Student: The target is a transposase family protein from the Cardinium endosymbiont of Tipula unca.

Target sequence: MALTYKKLSKYPHSLRRLVGIELSQLNAILTSLTPIWSKHLRNSYDRPGRYYKHDLGSMVSLLLIYYRSYTTQEFVGYLFDLDKSNVCRIIKKLEPLLASRF

Starting minibinder: MLSKKEKKEKIRGLMILLLLYAEPGGGKEAYKELSKVYKSDKSLEEILKEAEKIYKKYKKDASKNMEKTFKAAIKAMKKIIKQ

Predicted starting complex, target first:
Amino acid sequence: MALTYKKLSKYPHSLRRLVGIELSQLNAILTSLTPIWSKHLRNSYDRPGRYYKHDLGSMVSLLLIYYRSYTTQEFVGYLFDLDKSNVCRIIKKLEPLLASRF
Amino acid sequence: MLSKKEKKEKIRGLMILLLLYAEPGGGKEAYKELSKVYKSDKSLEEILKEAEKIYKKYKKDASKNMEKTFKAAIKAMKKIIKQ
Repeated sequence: MALTYKKLSKYPHSLRRLVGIELSQLNAILTSLTPIWSKHLRNSYDRPGRYYKHDLGSMVSLLLIYYRSYTTQEFVGYLFDLDKSNVCRIIKKLEPLLASRF
Repeated sequence: MLSKKEKKEKIRGLMILLLLYAEPGGGKEAYKELSKVYKSDKSLEEILKEAEKIYKKYKKDASKNMEKTFKAAIKAMKKIIKQ
């Protein structure tokens, strides 16, 4: 029952209600982030699979749902089949990348 | 129940969302004002007040998508702070 970017993108109206933006807008964000994220992956000596159970689109979707809703890290983790520690790690990795654009 | 840390994370994330929408589209003046608020060390209530002020100032000039996102973000900030 895990949410993913692939599942959300099949239902753009549901995506907009959950994430708060249109699919085209989410895709623009992903396009902007992809080169930065790819550089991060190439530079990592850690176990990349641990950080990358989900694709970038799914992780950004998780962040947007978390940011705009009255939910906890535990709840969005349940939706995406991640425990709280993984959600926390995703926020710590991705928020600075998003913020670096400003 | 949201912790103080979670509230701060959510409010900062909503500011990032607004900045992402303002930057590409013709909200350059709104972008500049939002960036000042995001970089500031304001309280959560002050951030909401500034975001509302910016929304009111620029909503007539905003694209439909920018206005819709801005409105949704402010509604979300109010709910988070109310907790």

Tutor: All the structures and binding changes here are computed predictions, not laboratory observations.

Student: What do Lys10Arg and Leu20Phe do to the binder?

Tutor: They are expected to hurt. Neither the starting sequence nor this design has a reliable placement on the target, so contacts cannot explain why.

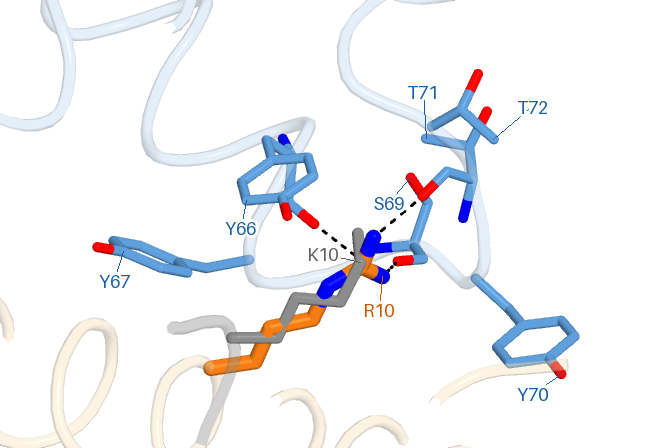
Lys10Arg near target Tyr66, Tyr67 and Tyr70, with the old side chain gray, the new one orange and target residues blue. The close-ups each come from a single predicted structure, whose polar contacts are dashed; the text counts only contacts that most of the models share.

Student: And Ile16Leu with Glu23Ser?

Tutor: No real change is expected. One replacement reshapes a hydrophobic side chain and the other removes a charge, but the binder's placement stays uncertain.

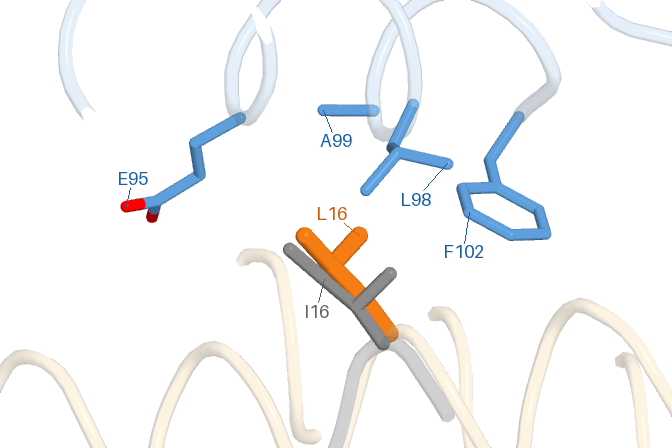
Ile16Leu beside target Glu95, Leu98, Ala99 and Phe102.

Student: What about Leu2Phe and Arg12Asn?

Tutor: Predicted binding stays about level, still without a dependable binding mode. The starting sequence remains the parent sequence.

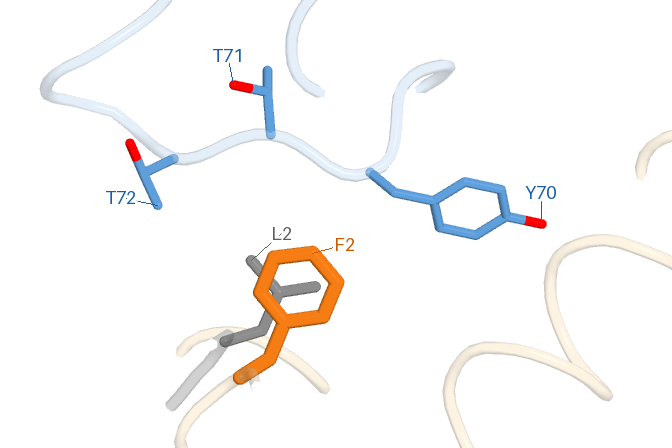
Leu2Phe near target Tyr70, Thr71 and Thr72.

Student: How do Met1Gly and Tyr21Val fare?

Tutor: They are expected to help greatly, and become part of the parent sequence. The binder now settles onto the target. Its Gly1 makes no lasting contact, while Val21, in helix 1, grazes target Ile21 and Gln25. Removing the bulky ring may let that helix seat, though the two replacements cannot be separated.

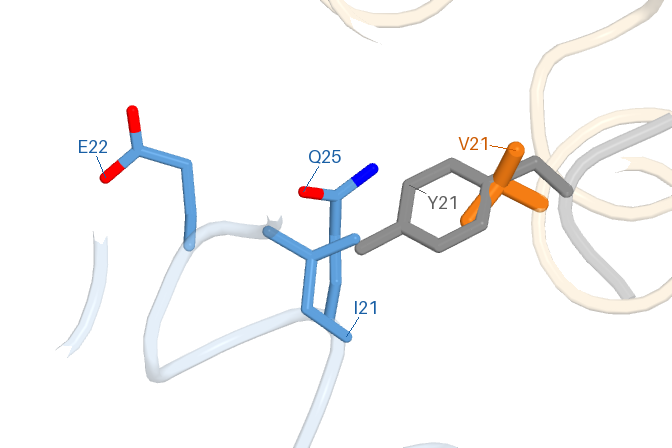
Tyr21Val beside target Ile21, Glu22 and Gln25.

Student: What happens with Lys5Met and Gly13Ile?

Tutor: Expect them to hurt badly. In helix 1, Lys5 brushes target Cys88 and Gly13 brushes target Tyr67; with the replacements, the binding mode becomes uncertain. Glycine has no side chain, so isoleucine may crowd a close approach.

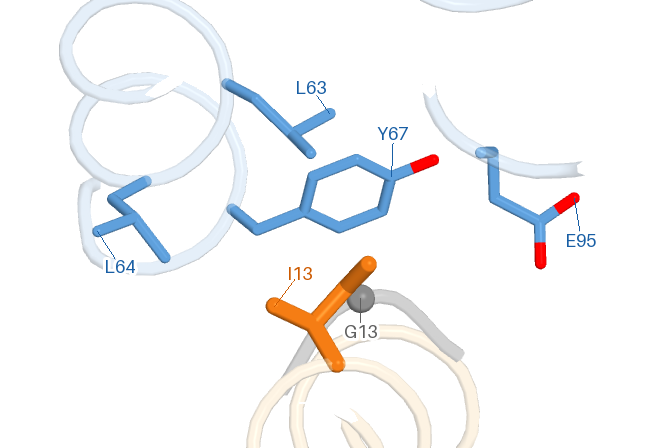
Gly13Ile near target Leu63, Leu64, Tyr67 and Glu95.

Student: And Leu20Ile with Thr69Leu?

Tutor: This pair is expected to hurt severely. Binder Leu20 rests against target Ile29 and Phe102, and Thr69, in helix 4, skims target Gly20 and Ile21. The design has no reliable placement, perhaps because isoleucine branches nearer the backbone or leucine outgrows threonine's space.

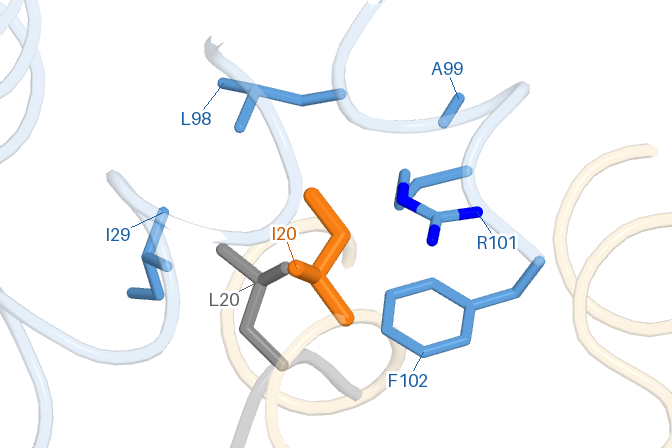
Leu20Ile among target Ile29, Leu98 and Phe102.

Student: What of Ile16Arg and Leu19Ile?

Tutor: They are expected to hurt a great deal. Both original side chains lie against target Phe102, with Ile16 also meeting target Glu95. Arginine could in principle pair with that glutamate, but no clear binding mode survives. Its charge may suit this largely hydrophobic patch poorly.

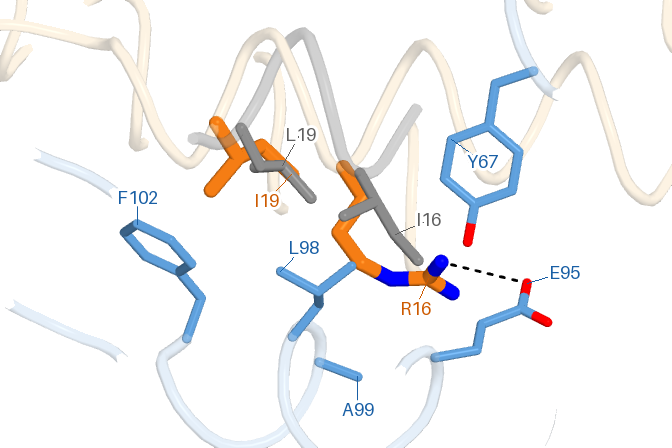
Ile16Arg and Leu19Ile near target Glu95, Leu98 and Phe102.

Student: How about Glu6Arg with Leu19Pro?

Tutor: The prediction is that they hurt heavily. Binder Glu6 lightly touches target Tyr66, Thr72 and Gln73, whereas Arg6 sits near the like charge of target Lys84. Pro19 still meets target Phe102, but proline disrupts helical hydrogen bonding. The binder shifts, and its Leu14 leaves target Tyr67 and Arg68.

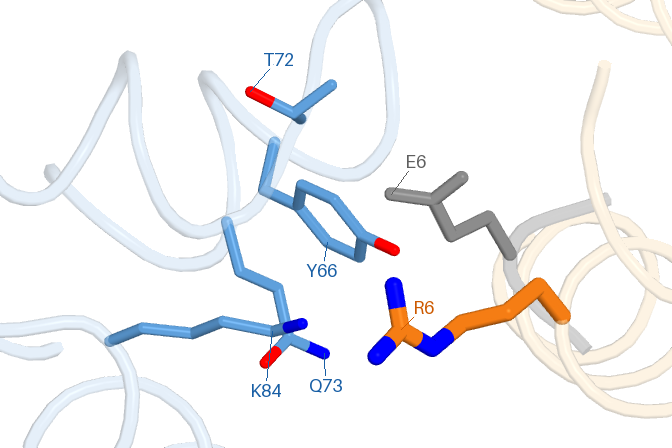
Glu6Arg near target Tyr66, Thr72, Gln73 and Lys84.

Student: And Leu2Phe with Leu14Pro?

Tutor: These are expected to hurt. Phe2, in the binder's opening loop, gives up leucine's contact with target Tyr70. Leu14 lies against target Tyr67 and Arg68, but Pro14 only grazes Tyr67. The binder moves, and its Glu9 loses hydrogen bonds to target Tyr66 and Gln73, possibly because proline distorts helix 1.

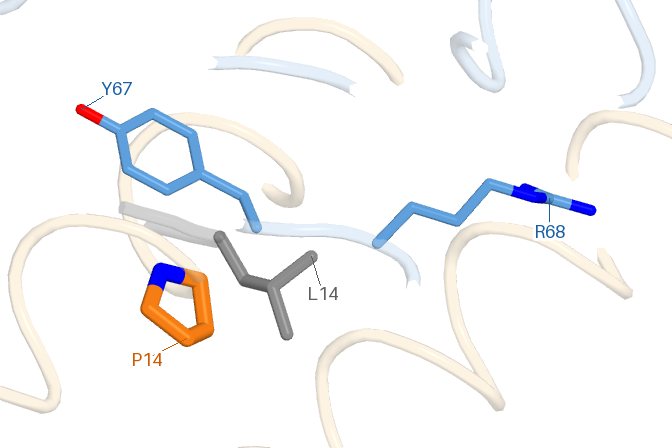
Leu14Pro beside target Tyr67 and Arg68.

Student: What do Gly13Asn and Ile16Leu do?

Tutor: They are expected to hurt sharply. Without a trustworthy placement, the binder's contacts with target Tyr67, Glu95 and Phe102 can no longer be counted on. Both polar and hydrophobic replacements of Gly13 accompany this result, suggesting a lack of room, though neither comes alone.

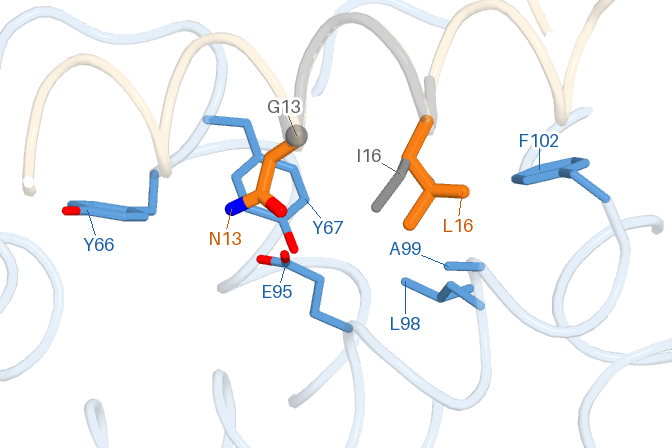
Ile16Leu and Gly13Asn, laid onto the earlier design's pose, near target Tyr67, Glu95 and Phe102.

Student: What about Gly25Glu and Asn65Asp?

Tutor: They are expected to help, and both join the parent sequence. Binder Glu25 hydrogen bonds to target Gln25, where glycine makes no steady contact. Asn65, in helix 4, brushes target Glu22 and Gln25; Asp65 puts a like charge near Glu22. That cost may be outweighed, since binder Leu20 also gains target Leu98 and binder Glu23 forms a salt bridge with target Arg101.

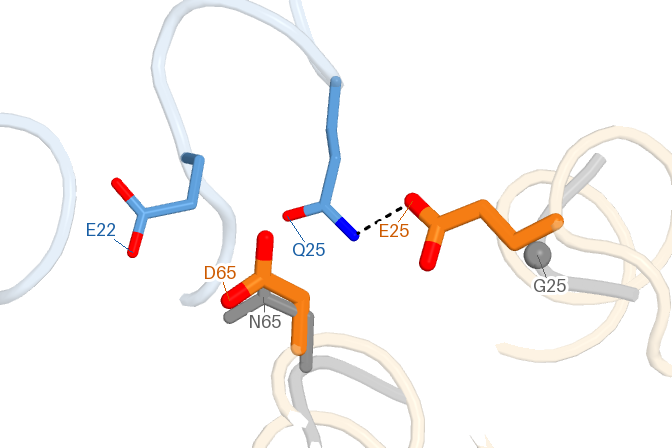
Asn65Asp and Gly25Glu beside target Glu22 and Gln25.

Student: And Leu19Phe with Lys39Glu?

Tutor: Together they are expected to hurt markedly. Binder Leu19 rests on target Phe102, while Lys39, in helix 2, hydrogen bonds to that residue's backbone. The design's placement is uncertain. Phenylalanine may be too large, and glutamate cannot donate lysine's hydrogen bond.

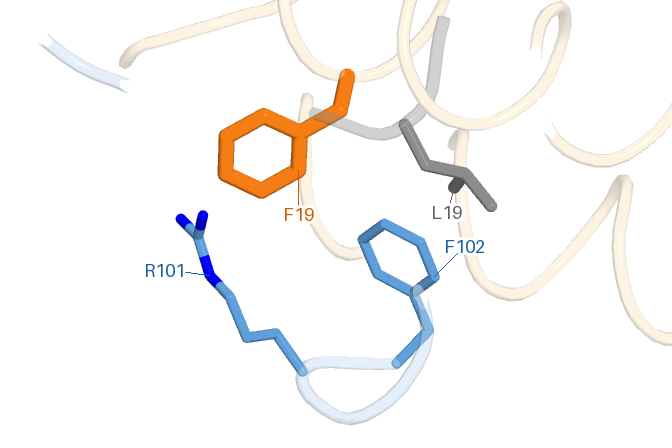
Leu19Phe, laid onto the earlier design's pose, beside target Arg101 and Phe102.

Student: How do Leu17Lys and Ala72Asp fare?

Tutor: This design is expected to help and becomes the parent sequence. Lysine's long carbon chain preserves leucine's packing against target Ile21 and Leu64, although its charge lies near target Arg68. In helix 4, Asp72 forms a salt bridge with that arginine, which alanine does not steadily reach. The bridge plausibly offsets the repulsion.

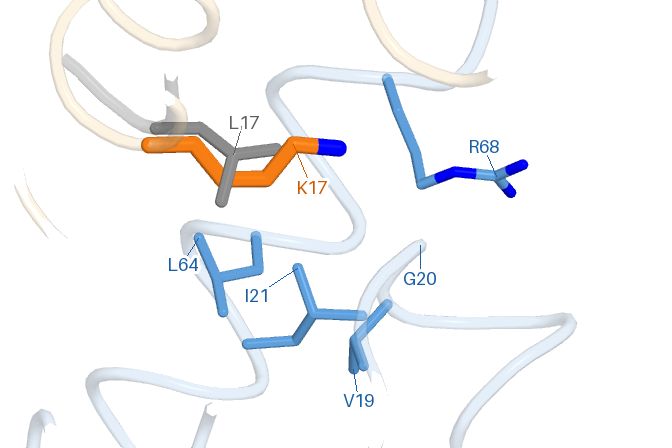
Leu17Lys near target Ile21, Leu64 and Arg68.

Student: What happens with Glu6Ser and Glu9Phe?

Tutor: They are expected to hurt substantially. Binder Phe9 lies against target Tyr66 and Tyr67, but cannot make glutamate's hydrogen bonds to target Tyr66 and Gln73. Position 6 trades light contact with target Tyr66 and Thr72 for Tyr70. The binder shifts and its Lys10 releases Tyr66 and Tyr67, suggesting that polar contacts hold this end in register.

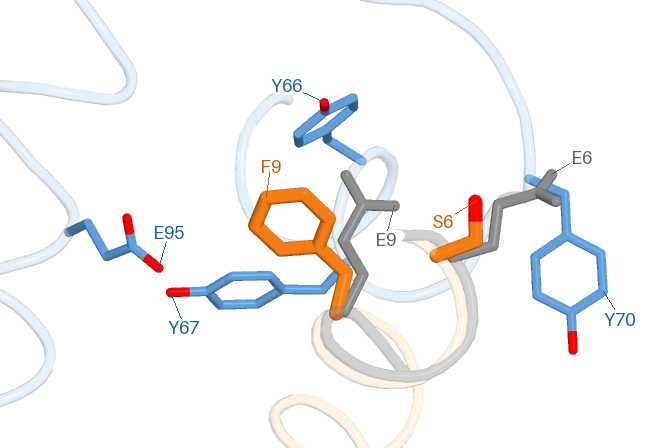
Glu9Phe and Glu6Ser near target Tyr66, Tyr67 and Tyr70, with the old binder laid onto the new pose.

Student: And Val21Tyr with Pro24Ala?

Tutor: Expect them to hurt considerably. Binder Tyr21 keeps valine's packing against target Gln25 and adds a hydrogen bond, while Ala24 newly brushes target Ala28. However, binder Asp65 loses target Glu22 and Gln25, and binder Ile16 loses target Ala99. The ring may displace its neighbors, consistent with the earlier gain on removing it.

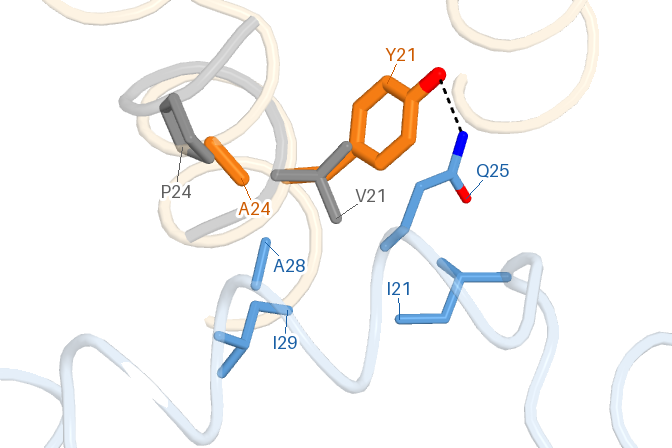
Val21Tyr and Pro24Ala near target Ile21, Gln25 and Ala28.

Student: What of Leu2Ser and Leu19Trp?

Tutor: They are expected to hurt greatly. Binder Ser2 grazes target Tyr70 just as leucine does. Trp19 reaches target Arg101 as well as Phe102, but binder Leu20 and Tyr31 lose their packing on Phe102, so the large ring probably crowds them out.

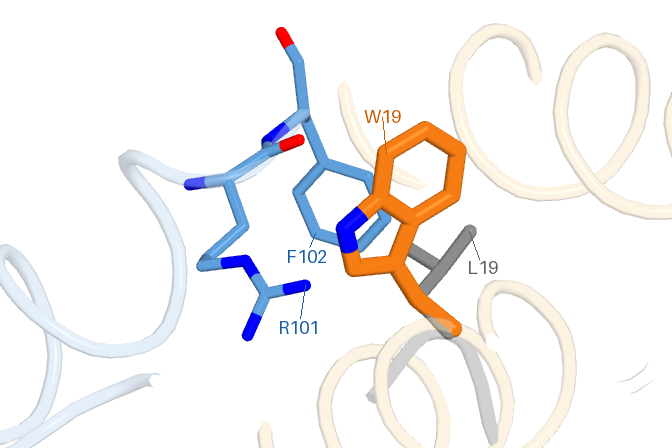
Leu19Trp beside target Arg101 and Phe102.

Student: How about Leu19Ala and Ala76Ser?

Tutor: They are expected to make little difference, and are not kept. Binder Ala19 still meets target Phe102, which loses binder Leu20 but gains Ser35. In helix 4, Ser76 retains alanine's packing against target Arg68 and adds a hydrogen bond to its backbone. Position 19 seems to tolerate shrinking, unless the serine masks a loss.

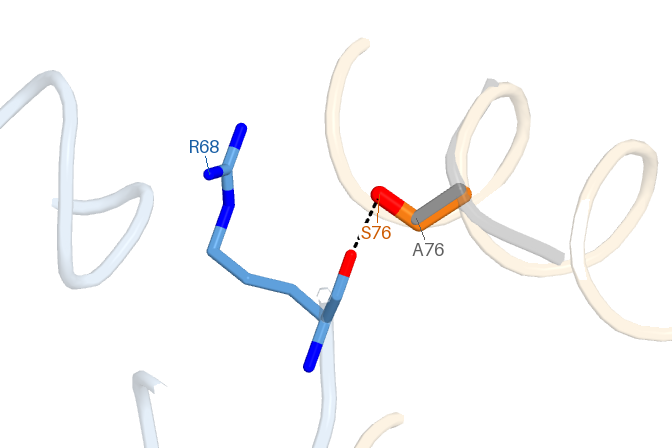
Ala76Ser beside target Arg68.

Student: And Leu14Trp with Thr69Gln?

Tutor: The pair is expected to hurt badly. Binder Trp14 still meets target Arg68, but swaps packing against target Tyr67 for a hydrogen bond to its backbone. Binder Gln69 loses threonine's packing on target Ile21 and hydrogen bond to target Gln25, keeping only glancing contacts. Either larger side chain may spoil a close fit.

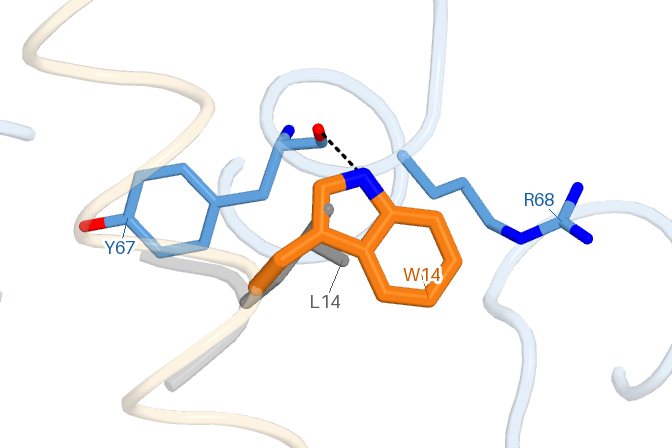
Leu14Trp beside target Tyr67 and Arg68.

Student: What do Lys17Met and Tyr31Ala do?

Tutor: Essentially no change is expected, so the parent sequence stays. Binder Met17 keeps contact with target Ile21 and Leu64 without repelling target Arg68, though binder Asp72 loses its salt bridge. Ala31, in helix 2, forfeits tyrosine's packing on target Phe102 and hydrogen bond to the backbone of target Arg101. Gains and losses may cancel.

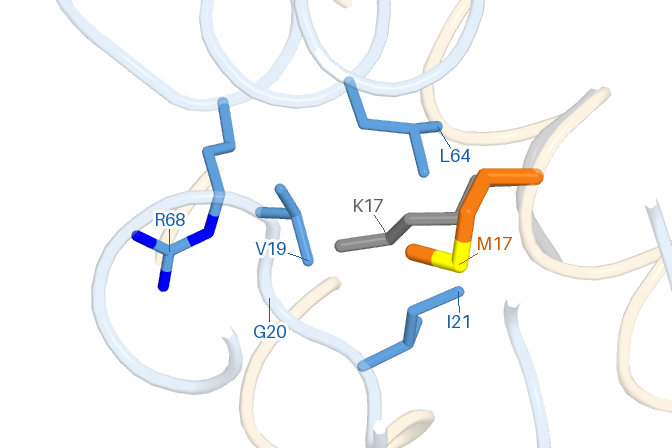
Lys17Met near target Ile21, Leu64 and Arg68.

Student: Which design is best overall?

Tutor: The one carrying Met1Gly, Leu17Lys, Tyr21Val, Gly25Glu, Asn65Asp and Ala72Asp. It is predicted to bind far better than the starting sequence, with a confidently modelled interface.

Its sequence: GLSKKEKKEKIRGLMIKLLLVAEPEGGKEAYKELSKVYKSDKSLEEILKEAEKIYKKYKKDASKDMEKTFKDAIKAMKKIIKQ

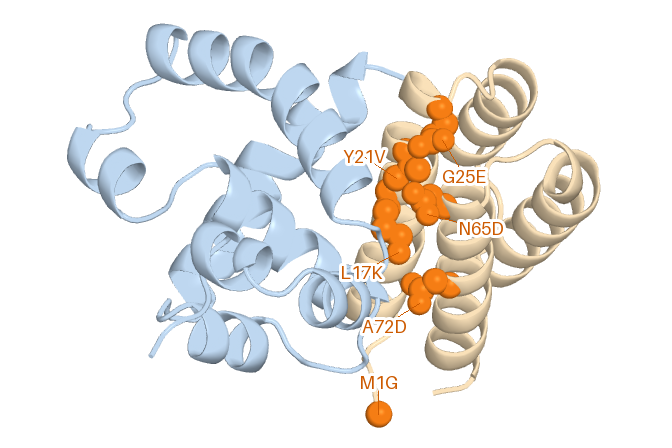
The whole final complex, with the target pale blue, the binder pale orange and side chains that differ from the start as orange spheres.

Student: So what does this target want from a binder?

Tutor: With the caution that every replacement comes paired, the predictions favor medium-sized hydrophobic side chains along helix 1: Leu14 against target Tyr67 and Arg68, and Ile16 and Leu20 against the target patch around Leu98 and Phe102. Binder position 17 suits a long, flexible chain reaching target Ile21 and Leu64. They also favor glycine at binder position 13, valine at 21, and leucine or alanine at 19.

Polar side chains surround this core. Binder Glu9 and Lys10 hydrogen bond around target Tyr66, Thr69 to target Gln25, and Lys39 to the backbone of target Phe102. Binder Glu23 and Asp72 offer negative charges to target Arg101 and Arg68.

The predictions argue against proline at binder positions 14 and 19, bulky rings at 9, 14, 19 and 21, and larger side chains at 13 and 69. They favor a close fit that preserves neighboring contacts over extra bulk that adds one contact and disturbs others.